# Antibody variable-domain mutations at the strand surface of a Thermoactinomyces RHS repeat protein

This site presents a chemically mixed surface. Its β-strands place acidic and basic side chains beside aromatic and aliphatic ones, and the bordering loops offer amides and backbone groups for hydrogen bonding. A binder must cover the nonpolar patches without leaving buried charges unpaired. The target is an RHS repeat protein from Thermoactinomyces, possibly a single domain of it, and the binder is an antibody Fv. Every structure and effect described here is computed, so each label rests on prediction rather than assay.

Target sequence: MARRKTADGNMTFNRYNGAGDLVERDIFDKNGNLLYSYLYTYDNKGRITSVTETDGTNPPKTTSYEYDALDQLTKETRPDGTVIQIPFCIALYIMISGTCG

Starting Fv: VH: DVQLQESGPSLVKPSQTLSLTCSVTGDSIGHGRWSWIRKFPGNRLEYMGYVNIDGTPDYNPSLKSRISITRDTSKNQYYLDLNSVTTEDTATYYCANRYPFYWGQGTLVTVSA VL: DIVLTQSPATLSVTPGNSVSLSCRASQSGDFEPHWYQQKSHESPRLLIKFTDFLNSGIPSRFSGSGSGTDFTLSINSVETEDFGMYFCQQIGYEPYTFGGGTKLEIK

Co-folded model of the target and the binder:
């Protein structure tokens, strides 16, 4: 776990698995109090399959992802259980810019 | 305020399993990371491991073959099981959050025939 | 494992004087040690988070500093209530490890 200080004085601590994938990111304020924490899971091909977020106060929220044989994102399952099927044409752009529609 | 309280036997026989419970009040254990730390005679502290937000454990490699840390969010409790104990496992056992910022009161467990 | 070596093992001080307690890591890294005080028959008390962040409720006479492998807990104008054991802890590399402690005793 390594410290990284941001411009606003917050600190980020990262933990990695043996393959070098980021599995945990903790963000602390300048006084050392936890602001946010993220947990990541991966499949055998190194693609993100879930992100779990907490602010230390509210119940953790998990978003899950599924992929097709061409490594394209096809499905997102949100913390409330809502499933979003992602068309092939914009799967990459949803990670960066928005929804297909 | 978050409070942590250890409970369990104070005496365990060698080769048996040491089992402790931590009861947490003032916060939901499903929202945080919870650890076990022990202090040996002679003031040496050892971080044994913790259970993560998603319920998965992370153990000190020195204990990996013998330790289990689990939780029950409905009871707001988490647990330590340490198998095959010897007299060298005699220590004061503390529950705590991961870093830790908060410690329980500690419970002395003696391993003796 | 990261070994934290605390020195001195015992430090005797007259109340009113200032002291520094050393914590040295066995290898370089971005360590952000915590510091704890523990009195007899009590749980450890968090003093300093992440090298230099004073924990809420801790008197300002306590401070932390350091980088690389060398870290320091400083107590300005020691009071009689400050005696006890002091431990450093690293959380930069798993498994998390503690130093062997420094006993602060009042001369």
């Amino acid at each position: 776990m390594a410290r990284r200080k941001t411009a606003d004085g917050n600190m980020t601590f990262n933990r990695y698995n043996g393959a070098g994938d980021l599995v945990e990111r903790d963000i602390f304020d300048k006084n050392g109090n936890l602001l946010y924490s993220y947990l990541y899971t991966y499949d055998n091909k190194g693609r993100i399959t879930s992100v779990t977020e907490t602010d230390g106060t509210n119940p953790p929220k998990t978003t899950s992802y599924e992929y097709d044989a061409l490594d394209q994102l096809t499905k997102e399952t949100r913390p409330d259980g809502t499933v979003i099927q992602i068309p092939f044409c914009i799967a990459l752009y949803i990670m960066i810019s928005g929804t297909c529609g | 305020d978050v409070q942590l309280q250890e409970s369990g036997p104070s005496l365990v026989k060698p080769s048996q399993t040491l089992s402790l419970t931590c009861s947490v009040t003032g916060d939901s254990i499903g929202h945080g990371r919870w650890s076990w730390i022990r202090k040996f005679p002679g003031n040496r502290l050892e971080y044994m491991g913790y259970v993560n937000i998603d319920g998965t454990p992370d153990y000190n490699p020195s204990l990996k073959s013998r330790i289990s840390i689990t939780r029950d969010t409905s009871k707001n409790q988490y647990y330590l099981d340490l198998n095959s104990v010897t007299t060298e496992d005699t220590a004061t056992y503390y529950c705590a959050n991961r870093y830790p910022f908060y410690w329980g009161q500690g419970t002395l467990v003696t391993v003796s025939a | 494992d990261i070994v934290l070596t605390q020195s001195p093992a015992t430090l005797s001080v007259t109340p009113g004087n200032s002291v520094s307690l050393s914590c040295r890591a066995s290898q370089s890294g971005d360590f952000e040690p915590h510091w704890y005080q523990q009195k007899s028959h009590e749980s450890p008390r968090l003093l300093i988070k992440f090298t230099d962040f004073l924990n809420s409720g801790i008197p300002s006479r306590f401070s932390g500093s350091g980088s690389g492998t060398d870290f320091t807990l400083s107590i300005n104008s020691v009071e009689t209530e400050d005696f006890g054991m002091y431990f450093c802890q690293q959380i930069g590399y798993e498994p998390y490890t503690f130093g062997g402690g420094t006993k602060l005793e009042i001369k």

H: and L: mark heavy- and light-chain residues, and target residues carry no prefix. Numbering is sequential along each chain and follows no antibody convention. A script chooses the mutations, and each variant is compared with the parent sequence, the best design up to that point.

In the starting model, H:Arg33 and H:Arg98 pair with Glu24 and Asp26, while binder carboxylates meet Arg3 and Arg15. L:Phe50 covers Met11, Phe13 and Phe28, and CDR-H2 lies over Leu39.

## L:Phe31→Ile

L:Phe31, in CDR-L1, makes no persistent contact with the target. The mutant is classified as affinity-neutral by prediction. Isoleucine also stays out of contact, so exchanging these hydrophobic side chains probably leaves the interface much as it was. The parent sequence is retained.

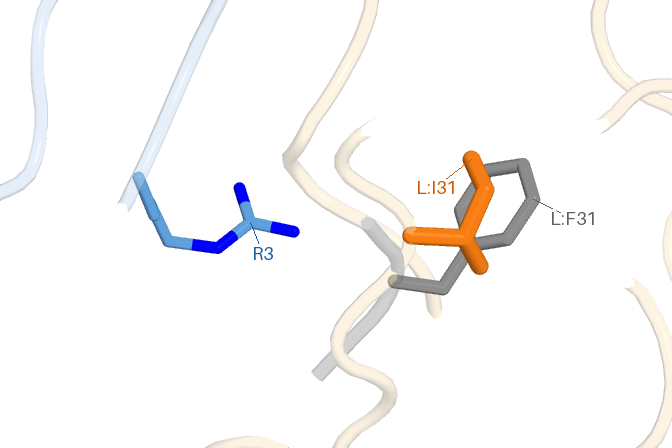
L:Phe31→Ile near Arg3, with the old side chain in gray, the new one in orange and target residues in blue. The close-ups each come from a single predicted structure, whose polar contacts are dashed; the discussion ignores those that don't recur across predictions.

## H:Arg33→Ser, L:Lys49→Gly and L:Tyr96→Phe

H:Arg33 forms salt bridges with Glu24 and Asp26 and a hydrogen bond with Ser37. The framework residue L:Lys49 hydrogen-bonds to Asn33, and L:Tyr96 grazes Met1. The sequence containing these mutations is predicted to bind more loosely and is not kept.

The variant cannot be placed reliably on the target. Serine cannot replace a guanidinium group against the acidic patch, and glycine has no side chain to reach Asn33. Either loss could matter, but this variant does not separate them.

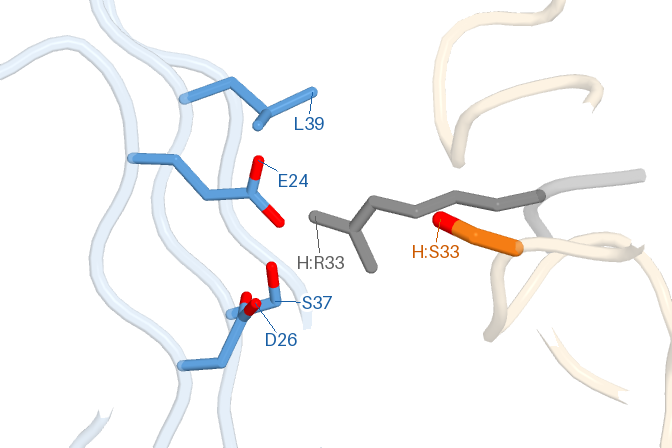
H:Arg33→Ser with Glu24, Asp26, Ser37 and Leu39.

## H:Tyr99→Gln, L:Asp30→His and L:Phe53→Tyr

H:Tyr99 hydrogen-bonds to Asp26 and rests against Phe28. L:Asp30 lightly contacts Met1, Ala2 and Arg3, while L:Phe53 lies against Met11, Lys30 and Asn31. When these mutations are modeled, the complex is destabilized, and the parent sequence stands.

No dependable binding geometry emerges. Losing the aromatic ring beside Phe28 is a plausible cause, although the removed charge near Arg3 or the added hydroxyl near Met11 may contribute.

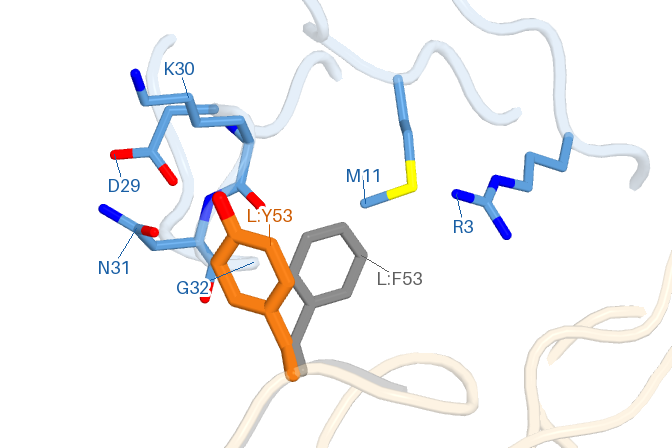
L:Phe53→Tyr, superposed on the parent pose, with Met11, Lys30, Asn31 and neighboring target residues.

## H:Asp58→Glu

H:Asp58, in CDR-H2, forms a salt bridge with Arg15. The predicted classification of the mutant is affinity-neutral. The longer glutamate holds no lasting contact in this model, which suggests that the bridge is dispensable, perhaps because L:Glu94 also pairs with Arg15. The mutation is not adopted here.

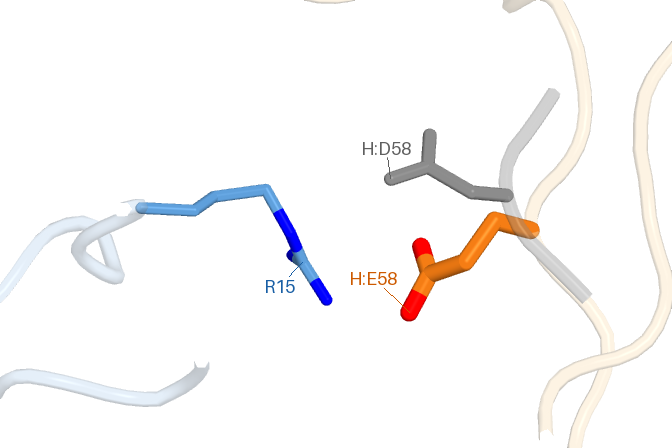
H:Asp58→Glu beside Arg15.

## H:Ile53→Val, H:Asp58→Glu and L:Phe31→Ile

H:Ile53 sits against Leu39, Thr54 and Pro60, H:Asp58 pairs with Arg15, and L:Phe31 has no regular partner. The sequence containing all three mutations is predicted to bind more tightly and becomes the parent sequence.

Valine keeps Leu39 and Thr54 but gives up Pro60. Neither H:Glu58 nor L:Ile31 engages the target consistently, and a backbone hydrogen bond between L:Gly92 and Met1 disappears. These contacts do not explain the gain. A smaller branched side chain may seat CDR-H2 better, but valine is not tested alone, and mutations that are neutral separately may act together.

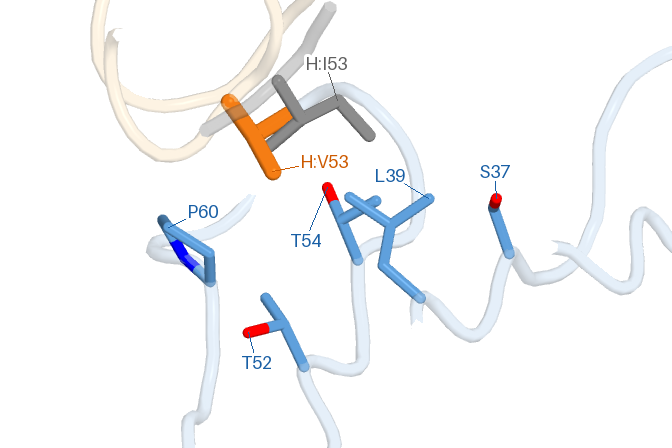
H:Ile53→Val with Ser37, Leu39, Thr52, Thr54 and Pro60.

## H:Phe101→Ala, L:Asp30→Val and L:Lys49→Ile

In the new parent sequence, H:Phe101 brushes Phe28 and Gly32, and L:Asp30 contacts Ala2 and hydrogen-bonds to its backbone. L:Lys49 lies along Gly32 and hydrogen-bonds to Asn33. When the mutations are modeled together, the complex is strongly destabilized, so none is carried forward.

The prediction yields no trustworthy arrangement of the partners. Valine and isoleucine cannot form the side-chain hydrogen bonds they displace, and alanine removes an aromatic ring. The share of each is unresolved.

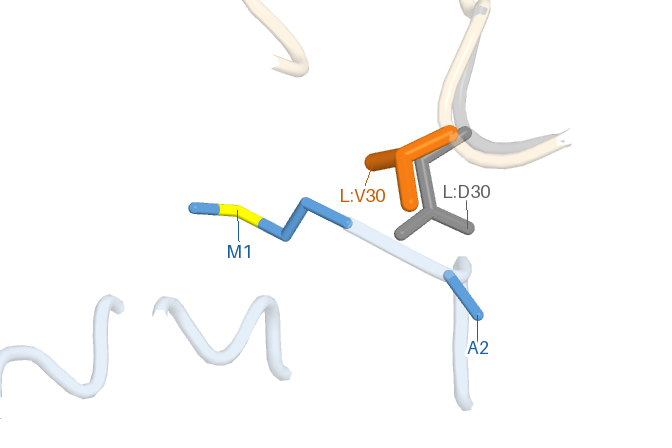
L:Asp30→Val, superposed on the parent pose, with Met1 and Ala2.

## L:Tyr93→Leu

L:Tyr93, in CDR-L3, makes only glancing contact with Met1. The mutant is classified as neutral for predicted affinity. Leucine has no stable target contact, while L:Glu32 gains one with Phe13. The tyrosine ring appears to contribute little, and the parent sequence is unchanged.

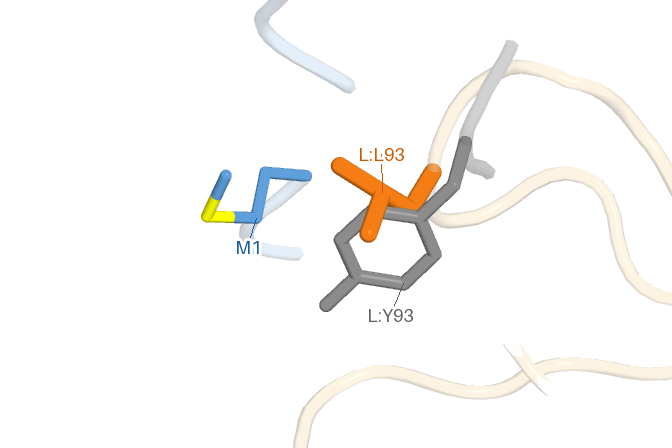
L:Tyr93→Leu near Met1.

## L:Lys49→Ser

L:Lys49 runs alongside Gly32 to hydrogen-bond with Asn33. The sequence containing serine here is predicted to bind much more loosely and is discarded.

This single mutation is enough to leave the binding mode undefined. Serine is polar but probably too short to reach the loop, and it lacks the positive charge. A need for a long hydrogen-bond donor would also fit the earlier variants carrying glycine or isoleucine here.

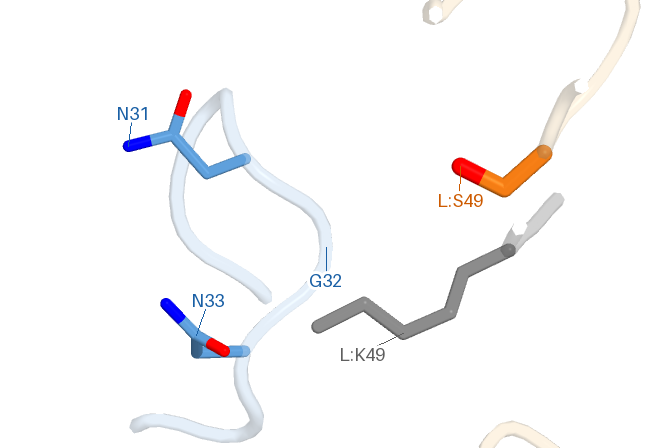
L:Lys49→Ser with Asn31, Gly32 and Asn33.

## H:Asp27→Asn, H:Asn52→Ile and L:Tyr93→Val

H:Asp27 skims Gly56 and Thr57, H:Asn52 contacts Leu39, and L:Tyr93 just reaches Met1. When these mutations are modeled, the complex is markedly destabilized, and the parent sequence is kept.

The variant has no reliable pose from which to read contacts. Isoleucine might seem suited to Leu39, but a β-branched residue could distort CDR-H2 or remove hydrogen bonding within that loop. The other mutations cannot be excluded as causes.

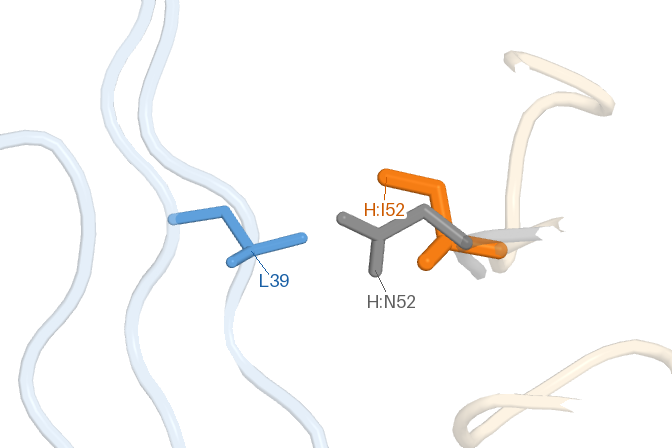
H:Asn52→Ile, superposed on the parent pose, with Leu39.

## H:His31→Asn, H:Asn52→Val and L:Phe50→Trp

H:His31 hydrogen-bonds through its backbone to Thr54, bonds to the backbone of Thr57, and lies against Thr57, Asn58 and Pro59. H:Asn52 contacts Leu39, and L:Phe50 meets Phe13 and Phe28. The mutant is classified as strongly affinity-reducing by prediction and is set aside.

Its placement on the target is uncertain. A β-branched residue again replaces H:Asn52, but tryptophan may also crowd the aromatic patch, and asparagine offers the loop less surface than histidine does. No single mutation can be blamed.

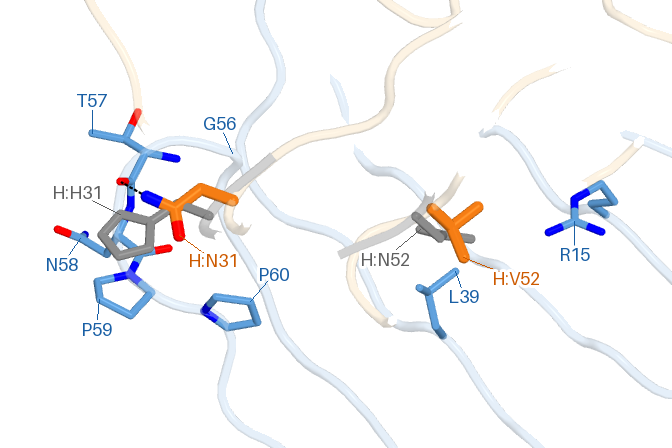
H:His31→Asn and H:Asn52→Val with Arg15, Leu39 and the loop from Gly56 to Pro60.

## H:Asp27→Gln, H:Val53→Trp and L:Lys49→Ser

H:Asp27 lies at the edge of Gly56 and Thr57, H:Val53 contacts Leu39 and Thr54, and L:Lys49 engages Gly32 and Asn33. The sequence containing these mutations is expected to bind far more loosely and is not retained.

No credible docked arrangement results. L:Lys49→Ser causes a large predicted loss by itself and could account for this one. Tryptophan may be too bulky at H:53, but the variant cannot establish that.

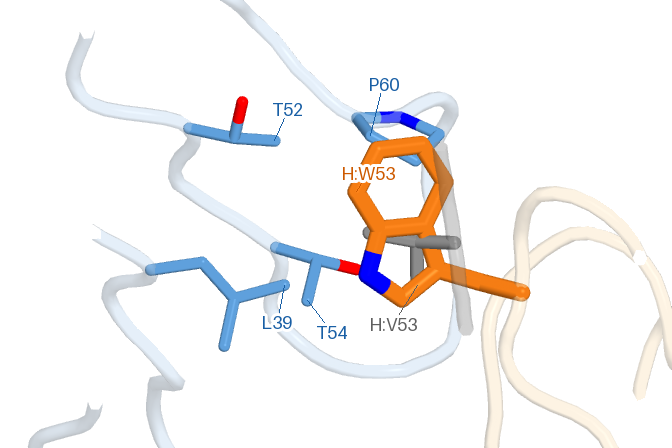
H:Val53→Trp with Leu39, Thr52, Thr54 and Pro60.

## H:Asp54→Leu

H:Asp54 touches Leu39 in the starting design but has no consistent contact in the current parent sequence. When leucine is modeled here, the complex is stabilized, and the mutation is carried forward.

Leucine settles against Leu39. Elsewhere, H:Tyr50 gains a hydrogen bond to Glu24, and L:Glu32 contacts Phe13. The likely benefit is that a nonpolar side chain covers a hydrophobic strand residue where a carboxylate would be costly to desolvate.

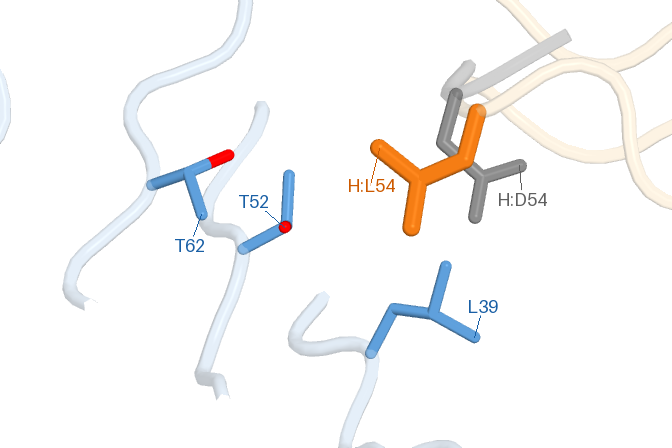
H:Asp54→Leu with Leu39, Thr52 and Thr62.

## L:Gly92→Val

In this parent sequence, L:Gly92 again shares a backbone hydrogen bond with Met1. The predicted classification of the mutant is affinity-reducing, and glycine is retained.

Valine contacts Ala2, but the bond to Met1 is lost. H:His31 gives up its Thr54 hydrogen bond and its contacts with Asn58 and Pro59, while new contacts appear with Tyr16, Leu34 and Gly56. Such distant changes suggest that the added bulk shifts the whole Fv into a less favorable position.

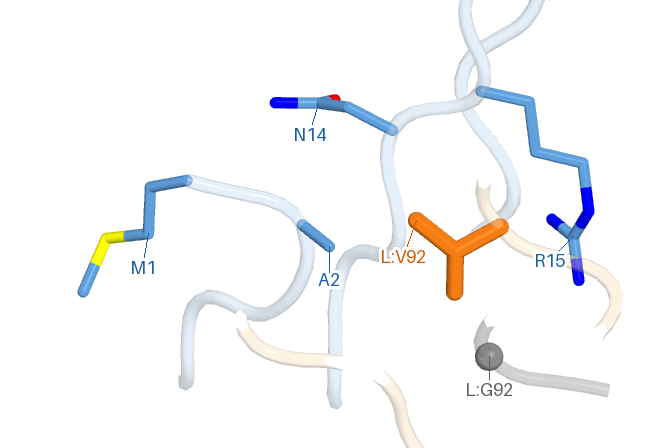
L:Gly92→Val with Met1, Ala2, Asn14 and Arg15.

## L:Phe53→Ile

L:Phe53, in CDR-L2, rests against Met11, Lys30 and Asn31. The sequence containing isoleucine here is predicted to bind more tightly and becomes the parent sequence.

Isoleucine keeps Met11 and Asn31 but releases Lys30, and L:Glu32 loses its contact with Phe13. L:Lys49 gains a hydrogen bond to the Asn31 backbone. The smaller side chain may let the target loop approach this lysine while still covering the methionine.

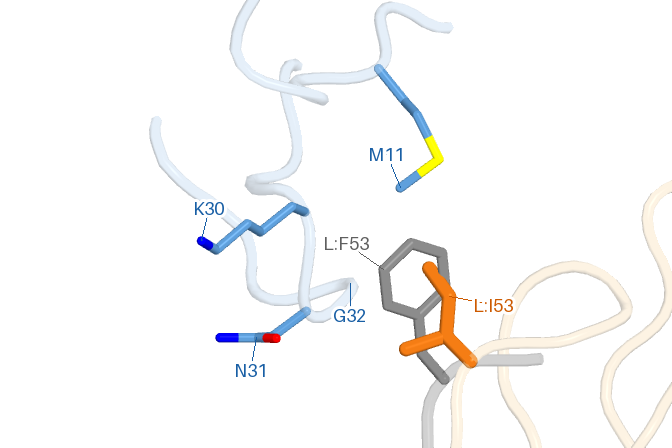
L:Phe53→Ile with Met11, Lys30, Asn31 and Gly32.

## L:Glu94→Asp

L:Glu94, in CDR-L3, lies against Arg15 and forms a salt bridge with it. When aspartate is modeled, the complex is essentially unaffected. The shorter side chain preserves both interactions, and H:Tyr50 gains packing against Glu24. The flexible arginine can probably accommodate either carboxylate. The parent sequence keeps glutamate.

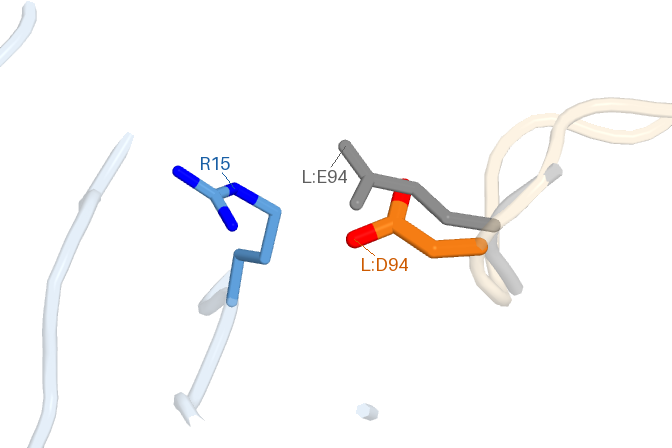
L:Glu94→Asp beside Arg15.

## H:His31→Tyr

H:His31, in CDR-H1, lies along Thr57, Asn58 and Pro59, with hydrogen bonds to Thr54 and the Thr57 backbone. The mutant is classified as affinity-neutral by prediction and is not adopted.

Tyrosine keeps the backbone-mediated bond to Thr54 and extends the packing to Pro60, but loses the bond to Thr57. The extra ring contact may roughly offset the lost polar interaction.

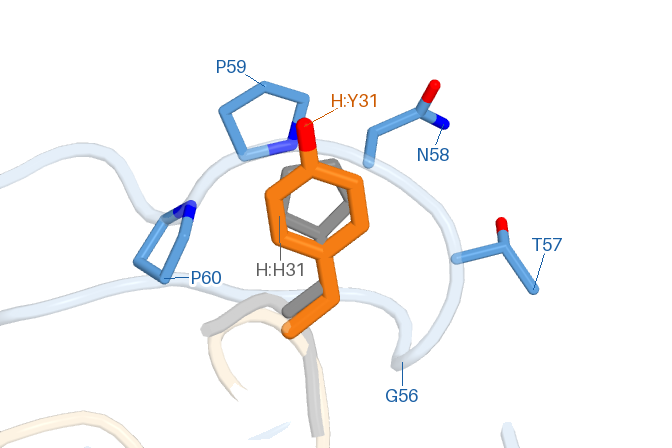
H:His31→Tyr with Gly56, Thr57, Asn58, Pro59 and Pro60.

## The resulting design and what the target favors

The best design carries H:Ile53→Val, H:Asp54→Leu, H:Asp58→Glu, L:Phe31→Ile and L:Phe53→Ile. Its predicted binding is far better than that of the starting Fv, although the modeled interface is only moderately confident.

Final Fv: VH: DVQLQESGPSLVKPSQTLSLTCSVTGDSIGHGRWSWIRKFPGNRLEYMGYVNVLGTPEYNPSLKSRISITRDTSKNQYYLDLNSVTTEDTATYYCANRYPFYWGQGTLVTVSA VL: DIVLTQSPATLSVTPGNSVSLSCRASQSGDIEPHWYQQKSHESPRLLIKFTDILNSGIPSRFSGSGSGTDFTLSINSVETEDFGMYFCQQIGYEPYTFGGGTKLEIK

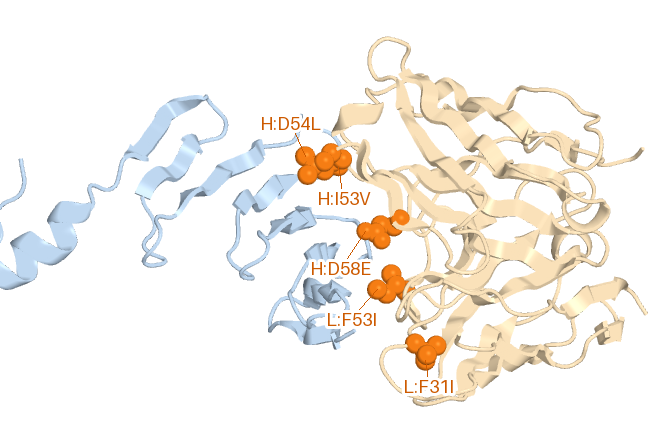
The whole final complex, with the target in pale blue, the binder in pale orange and side chains that differ from the start as orange spheres.

The predictions favor a long, positively charged donor at L:49, where lysine hydrogen-bonds to the loop from Asn31 to Asn33. Every variant that replaces it fares worse. They also favor moderately sized aliphatic residues over the hydrophobic strand positions: leucine at H:54 against Leu39 and Thr52, and isoleucine at L:53 against Met11. Valine at H:53, beside Thr54, fits this pattern, though its benefit is seen only in combination.

The modeled interface also rests on H:Arg33 and H:Arg98 at the acidic Glu24–Asp26 patch, and on aromatic residues at L:50, H:99 and H:101 around Phe28. Their individual contributions are not isolated. Carboxylates face the target's arginines, with L:Glu32 at Arg3 and both L:Glu94 and H:Glu58 at Arg15, the latter bridge being present in the final model. Either acid is tolerated at L:94 and H:58, as is histidine or tyrosine at H:31.

The predictions argue against shortening L:Lys49, replacing L:Gly92 with a bulky residue, or leaving a carboxylate at H:54 beside Leu39. Branched hydrophobic residues at H:52 and tryptophan at L:50 or H:53 also warrant caution, although they are tested only alongside other mutations.